Scientist: The target is the bacterial medium/long-chain acyl-CoA thioesterase YigI: MSLTDDFKWVMNAPFLKLLGLEAVGVESGKVVSRLTVREDHHQQNGYVHAGVVGTMADHTAGAASATVMAEGFMPLTIEFKVNLLRPAVGRALVCEAKVLKAGKAVTVAESEVFAEDDNGEHKLVAKATVTLAVVPRR

The starting binder is a nanobody, numbered sequentially rather than by an antibody scheme: QVQLQESGGGLVQAGGSLRLSCAVSGITVDDLRSYWYRQAPGKQRELVAIIFRLGFTLYADSAKGRFTISRDNTKNTVYLQMDNLKPEDTAVYYCNANRGLDNYWGQGTQVTVSS

A model of the two together, with the target as the first chain:
Amino acid sequence: MSLTDDFKWVMNAPFLKLLGLEAVGVESGKVVSRLTVREDHHQQNGYVHAGVVGTMADHTAGAASATVMAEGFMPLTIEFKVNLLRPAVGRALVCEAKVLKAGKAVTVAESEVFAEDDNGEHKLVAKATVTLAVVPRR
Amino acid sequence: QVQLQESGGGLVQAGGSLRLSCAVSGITVDDLRSYWYRQAPGKQRELVAIIFRLGFTLYADSAKGRFTISRDNTKNTVYLQMDNLKPEDTAVYYCNANRGLDNYWGQGTQVTVSS
Repeated sequence: MSLTDDFKWVMNAPFLKLLGLEAVGVESGKVVSRLTVREDHHQQNGYVHAGVVGTMADHTAGAASATVMAEGFMPLTIEFKVNLLRPAVGRALVCEAKVLKAGKAVTVAESEVFAEDDNGEHKLVAKATVTLAVVPRR
Repeated sequence: QVQLQESGGGLVQAGGSLRLSCAVSGITVDDLRSYWYRQAPGKQRELVAIIFRLGFTLYADSAKGRFTISRDNTKNTVYLQMDNLKPEDTAVYYCNANRGLDNYWGQGTQVTVSS
């Protein structure tokens, strides 16, 4: 099984490059990601757009799920629910994701997203549960 | 109640080492995202190191290679091992931790590095 190949494939999504989302910690069933906040990540009131937060939560969970799937399989999100707990304000976002259950057909993972202020202080801004199909990578 | 208590600060010569401890009560450390911050006089508080709930660590550039954050679940304590200390490391060091929406701070411990 090559966790590195499947993980690299998941993290090679063009949308992640557009957002600047990067993995900063990876092990079996666990991923930490980071995103430096840019002006074009903001919504109309100056907070990081919920879409950015949601994408971060979903994709980091997907990356974590990929680390526990058999070689040649990939995660495809079936659904996720994000609770936005605080406005996202800061210089960066950090997400922790872990697999809760790795089934043959379905993996369930959770994500927590934190905003980092200019002093490096973290505040929880979102929590998500993500359900992913385990499908062959074509 | 959850409390964080730092210890291990003091006066040390440049090049020396200190180990800071953050004793946690009221909650287990393996449920926490734990941080060390520092604040020198007249400067903003800055992040030094993070240990995530999941065990990953990250360091500020100023700390990388010299400092190590860790935790001991048996002693319910977070540590900051500081090696090769420099005068610019002089600051009050604060332990901080999060669990969900809850955020906890210690009172700080002074580290003074003489040249």

Where does it sit?

Colleague: Mostly across the target's strands. CDR2 covers a patch around target Val32, bordered by Lys30, Glu96 and Glu112. CDR1 reaches target Glu96 and His122, the framework meets Asn119 through Glu121, and CDR3 touches Arg86 and Leu124. All structures and changes in binding here are predicted, not measured.

Scientist: Binder Leu58, in CDR2, rests against target Val24. Would L58R make predicted binding worse or better?

Colleague: Worse, so the starting design remains our reference, the best so far. No reliable pose emerges, leaving the reason unclear.

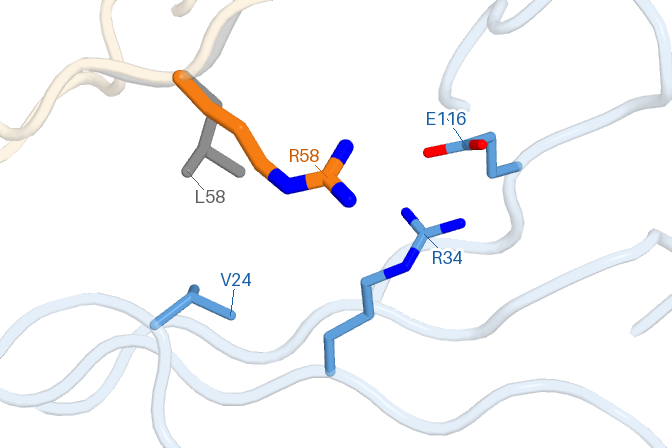
L58R beside target Val24, Arg34 and Glu116, with the old side chain gray, the new one orange and target residues blue. These views use one predicted model apiece and draw its polar contacts as dashes; only those that persist from model to model count as bonds in the text.

Scientist: Binder Phe52, in CDR2, covers target Val32, Val94 and Glu96. Is the F52W design expected to bind less or more avidly than the reference?

Colleague: Less avidly. Its placement is uncertain, but the larger indole may fit poorly over these valines.

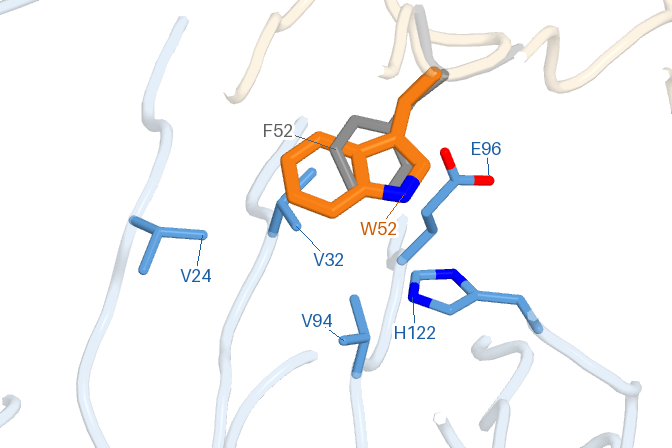
F52W with target Val32, Val94 and Glu96.

Scientist: Binder Tyr35, in CDR1, lies against target His122 and hydrogen-bonds to it. Which is predicted to bind more strongly, Y35H or the reference?

Colleague: Neither; they look about equivalent, and tyrosine stays. Histidine only grazes target His122, and binder Arg53 loses its backbone hydrogen bond to target Glu96. Neither bond seems essential.

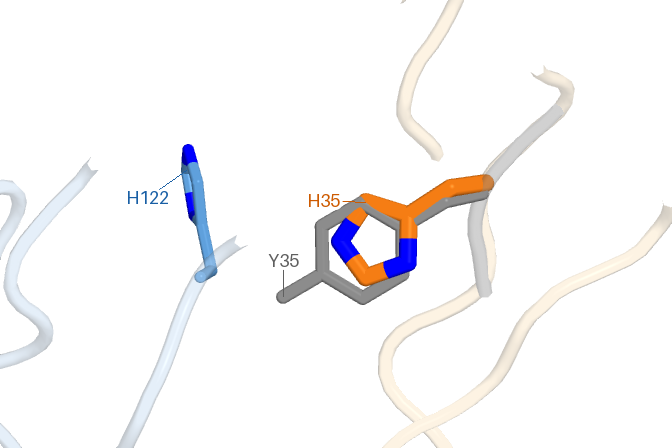
Y35H beside target His122.

Scientist: Binder Leu32, in CDR1, has no consistent target contact, while Leu54, in CDR2, leans on target Lys30 and Lys98. Is modelled binding worse or better with L32A and L54T together?

Colleague: Better, and this becomes the reference. Binder Ala32 makes no lasting contact either. Thr54 sits against target Lys30 and Glu96, with backbone hydrogen bonds to both and a further hydrogen bond to Glu96. A hydroxyl could suit that carboxylate, but either mutation might supply the gain.

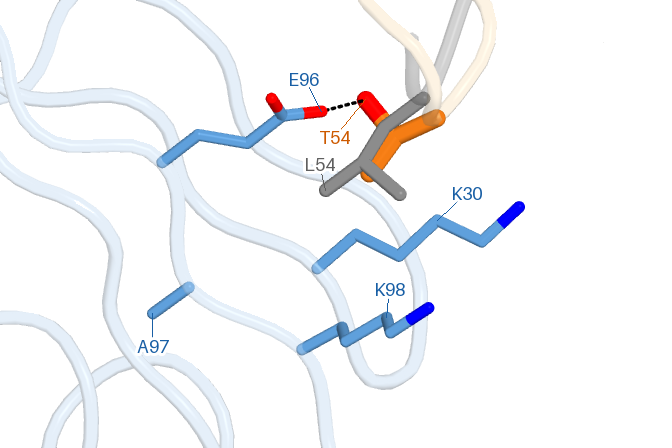
L54T with target Lys30, Glu96 and Lys98.

Scientist: Binder Leu101, in CDR3, touches target Leu85 and Leu124 and makes a backbone hydrogen bond to Arg86. With L101D, is the binder predicted to become less sticky?

Colleague: Yes, far less sticky, with no dependable pose. A carboxylate probably pays heavily for shedding water beside those leucines.

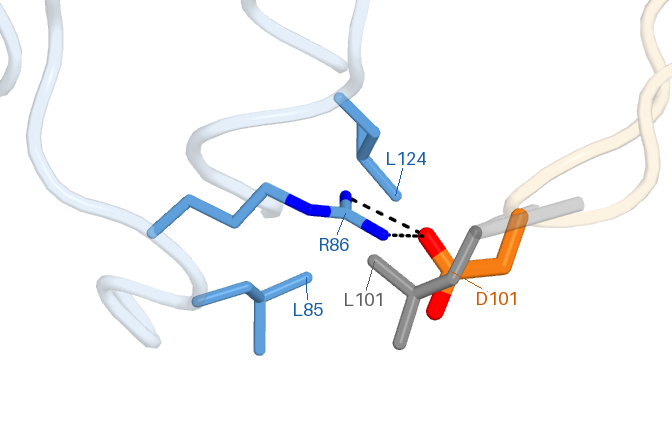
L101D with target Leu85, Arg86 and Leu124.

Scientist: In CDR2, binder Arg53 forms a salt bridge with target Glu112 and a backbone hydrogen bond to Glu96, but lies near the like-charged Lys98. Binder Leu58 touches target Val24. Would R53K with L58Y worsen or improve computed binding?

Colleague: Improve it, so both carry forward. Binder Lys53 keeps both bonds without the close approach to target Lys98, while binder Tyr58 lies against target Arg34 and hydrogen-bonds to it. Reduced repulsion, the new ring contact or both could be responsible.

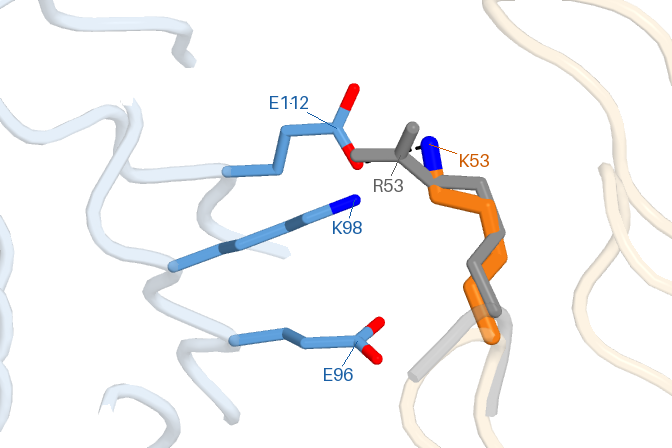
R53K with target Glu96, Lys98 and Glu112.

Scientist: Binder Phe56, in CDR2, spreads over target Gly25, Val26, Glu27, Lys30 and Val32. Binder Gly100, in CDR3, just brushes target Leu124. Do the predictions have F56Y plus G100Y binding less or more avidly?

Colleague: Far less avidly, and the binder cannot be placed reliably. The added hydroxyl or the bulk replacing a flexible glycine might interfere; this design cannot separate them.

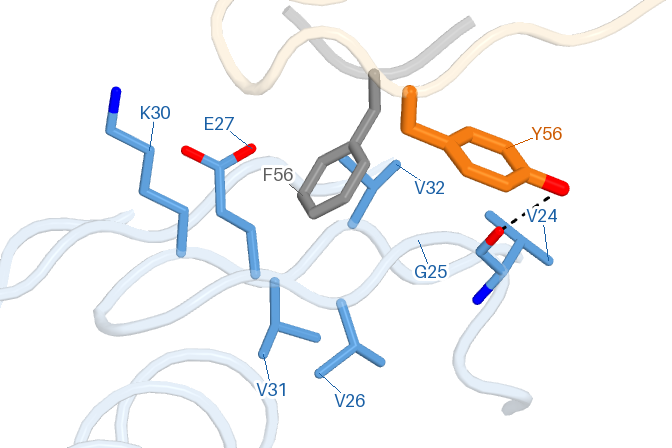
F56Y with target Gly25, Val26, Glu27, Lys30 and Val32.

Scientist: Binder Asn98, in CDR3, hardly reaches target Phe114 and His122. How does N98L rank against the reference in predicted strength?

Colleague: The reference comes out stronger. Binder Leu98 settles against both residues, binder Arg33 gains a hydrogen bond to target His122, and binder Leu101 gains packing against target Arg86. However, Arg33 loses its salt bridge to target Glu112. The rearrangement may cost more than the packing returns.

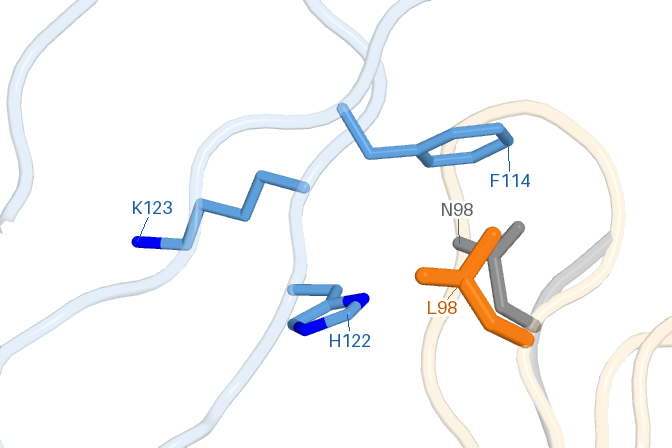
N98L with target Phe114, His122 and Lys123.

Scientist: Back to binder Leu101, against target Leu85 and Leu124, with its backbone bond to Arg86. Is predicted binding worse or better with L101Y?

Colleague: Far worse. Tyrosine touches all of those residues, but the backbone hydrogen bond disappears. Although binder Tyr58 gains contact with target Val24, the bulky ring at 101 may push CDR3 out of position.

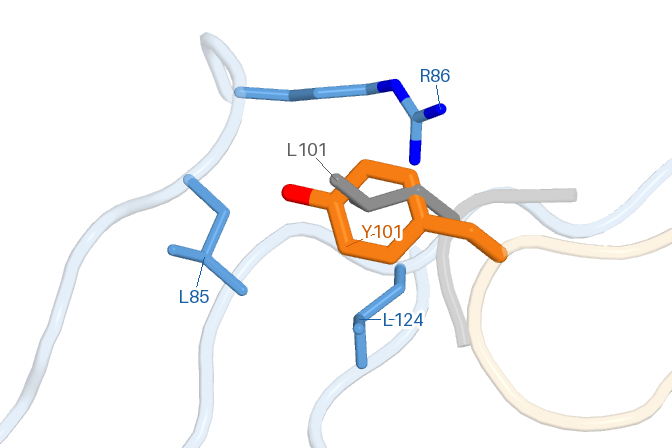
L101Y with target Leu85, Arg86 and Leu124.

Scientist: Binder Phe52 covers target Val32, Val94 and Glu96, while binder Thr54 touches target Lys30 and hydrogen-bonds to Glu96. With F52T and T54G, is the binder expected to be less sticky?

Colleague: Yes, much less, and no convincing pose appears. Shrinking both side chains probably removes packing, and glycine may loosen CDR2, though their separate effects are unknown.

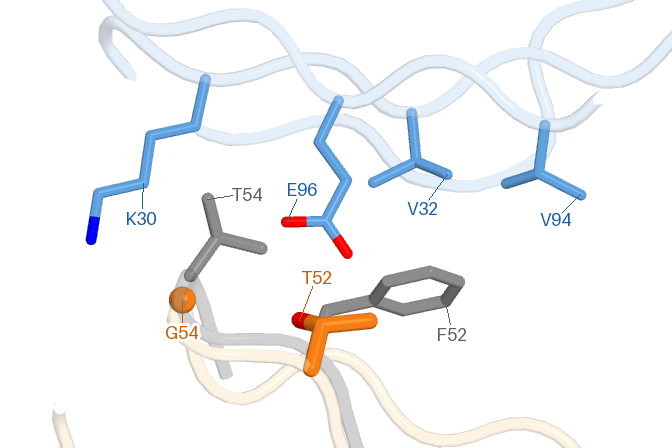
F52T and T54G with target Lys30, Val32, Val94 and Glu96.

Scientist: Binder Phe56 still lies across target Gly25 through Glu27, Lys30 and Val32. Would F56Y alone make modelled binding worse or better?

Colleague: Far worse, again without a trustworthy pose. The hydroxyl is enough to do this without G100Y, perhaps because this close-fitting spot offers it neither room nor a partner.

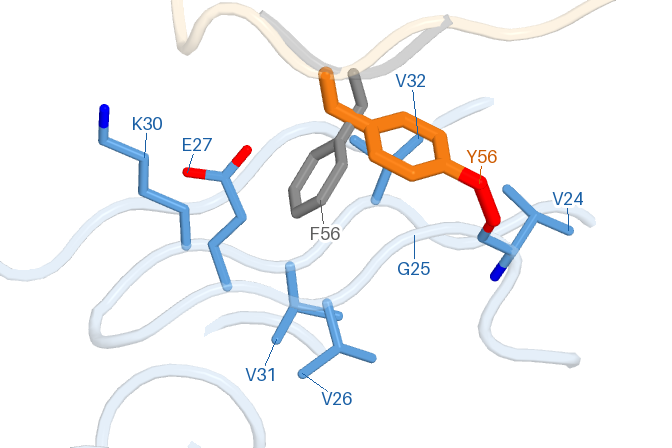
F56Y with target Val24 through Glu27 and Lys30 through Val32.

Scientist: Binder Ile50, in CDR2, only skims target His122. Is the I50Q design predicted to bind less or more avidly?

Colleague: Less avidly. Glutamine makes similarly faint contact, but binder Arg33 loses its salt bridge to target Glu112, and binder Tyr58 its packing against target Arg34. Isoleucine may help by supporting neighboring binder side chains.

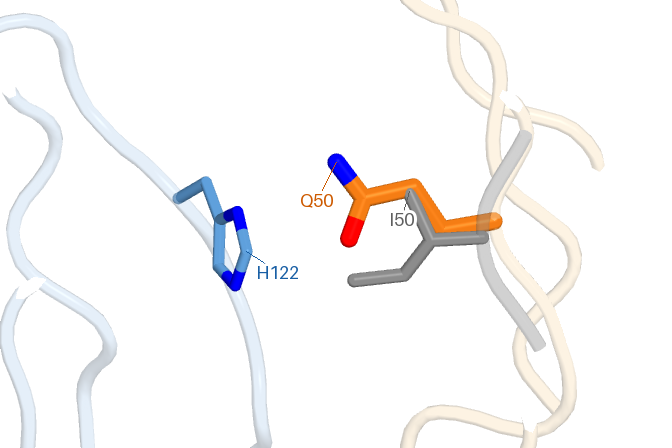
I50Q beside target His122.

Scientist: Binder Arg33, in CDR1, forms salt bridges with target Glu96 and Glu112 and rests on Phe114. Which has stronger computed binding, R33N or the reference?

Colleague: R33N appears stronger and becomes the reference. Asparagine simply hydrogen-bonds to target Glu96. Binder Arg45 also loses its salt bridge to target Glu121, and binder Lys53 its backbone bond to Glu96. These contacts do not explain the gain, though a compact, neutral side chain may be easier to bury.

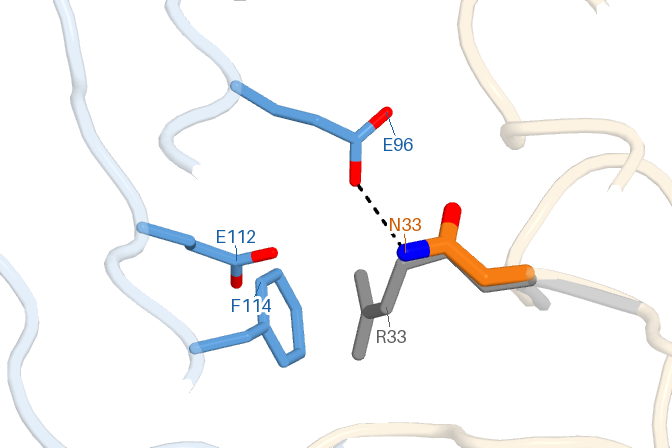
R33N with target Glu96, Glu112 and Phe114.

Scientist: Binder Asn33 now bonds to target Glu96, and binder Tyr35 to target His122. Is predicted binding worse or better with N33R and Y35V?

Colleague: Far worse, with no clear placement. Restoring arginine undoes a favorable mutation, and valine may be too short to support the interface near target His122, but its share is not isolated.

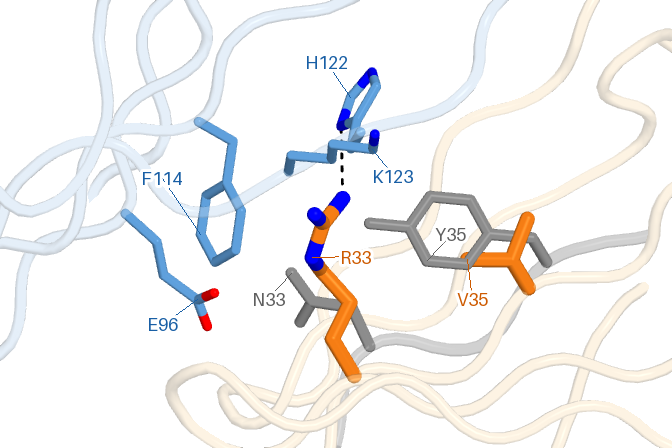
N33R and Y35V with target Glu96, Phe114 and His122.

Scientist: Binder Thr54 sits against target Lys30 and Glu96, hydrogen-bonding to the latter. With T54L, does the modelled binder become less sticky?

Colleague: No, it is predicted to be stickier and becomes the reference. Leucine gives up the hydrogen bond but contacts target Lys30, Glu96 and Lys98, plausibly along their hydrocarbon stems. The earlier gain may therefore have come from L32A, or the intervening mutations may have changed what position 54 prefers.

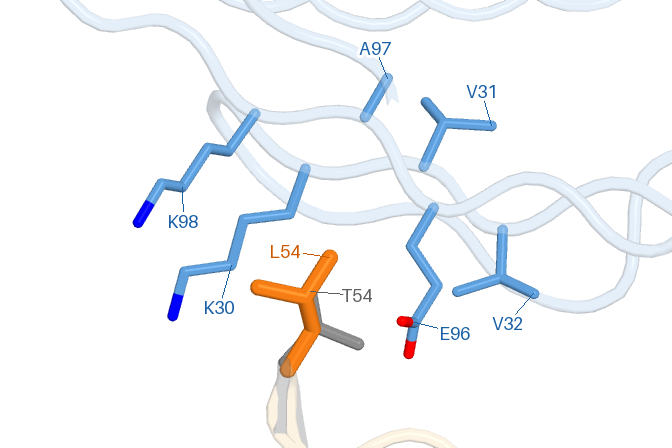
T54L with target Lys30, Glu96 and Lys98.

Scientist: Binder Thr28, in CDR1, has no persistent target contact. Binder Tyr58 touches target Val24 and Arg34, hydrogen-bonding to the arginine. Would T28S with Y58R make predicted binding worse or better?

Colleague: Neither, so the reference stays. Binder Ser28 also lacks a lasting contact, and Arg58 loses the tyrosine's interactions while bringing positive charge near target Arg34. Binder Asn98 gains a hydrogen bond to the backbone of target His122, which might compensate. Arginine's effect at 58 seems to depend on context.

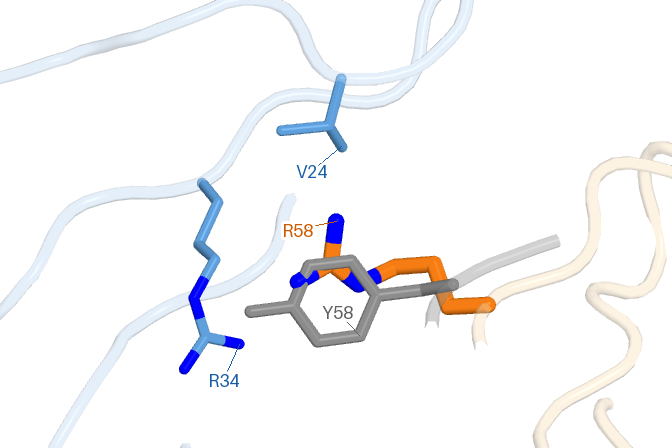
Y58R with target Val24 and Arg34.

Scientist: Which design is best overall?

Colleague: The one carrying L32A, R33N, R53K and L58Y, with leucine restored at 54: QVQLQESGGGLVQAGGSLRLSCAVSGITVDDANSYWYRQAPGKQRELVAIIFKLGFTYYADSAKGRFTISRDNTKNTVYLQMDNLKPEDTAVYYCNANRGLDNYWGQGTQVTVSS

Its predicted binding is far better than the starting design's, and its interface is modelled with confidence.

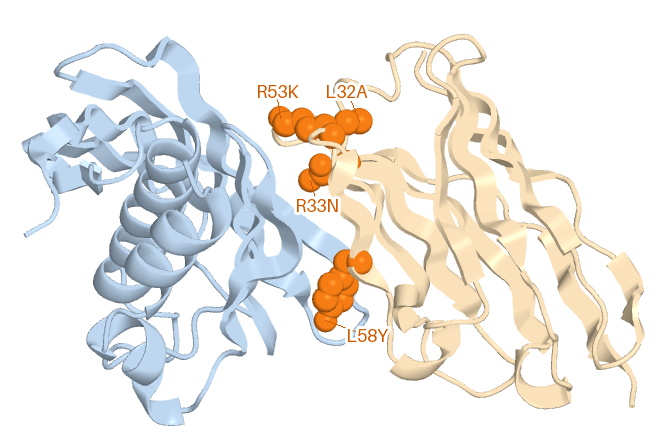
The final complex, with the target pale blue, the binder pale orange and side chains that differ from the start as orange spheres.

Scientist: What does this target want from a binder?

Colleague: The predictions favor closely fitted hydrophobic side chains: binder Phe52 over target Val32 and Val94, binder Phe56 across the target strand at Gly25 through Glu27, and binder Leu101 against target Leu85 and Leu124. In the final setting, they also prefer binder Leu54 against target Lys30 and Lys98.

Around these, they favor a small, polar binder Asn33 facing target Glu96 and, as a pair, binder Lys53 and Tyr58 facing target Glu112 and Arg34. Tyrosine or histidine serves at binder position 35, while framework Tyr37, Gln44, Arg45 and Trp105 meet target Asn119 through Glu121.

On the binder, they argue against tryptophan at 52, tyrosine at 56, aspartate or tyrosine at 101, glutamine at 50, leucine at 98, and shrinking 52 and 54 together. Fit appears to matter more than added contacts or salt bridges.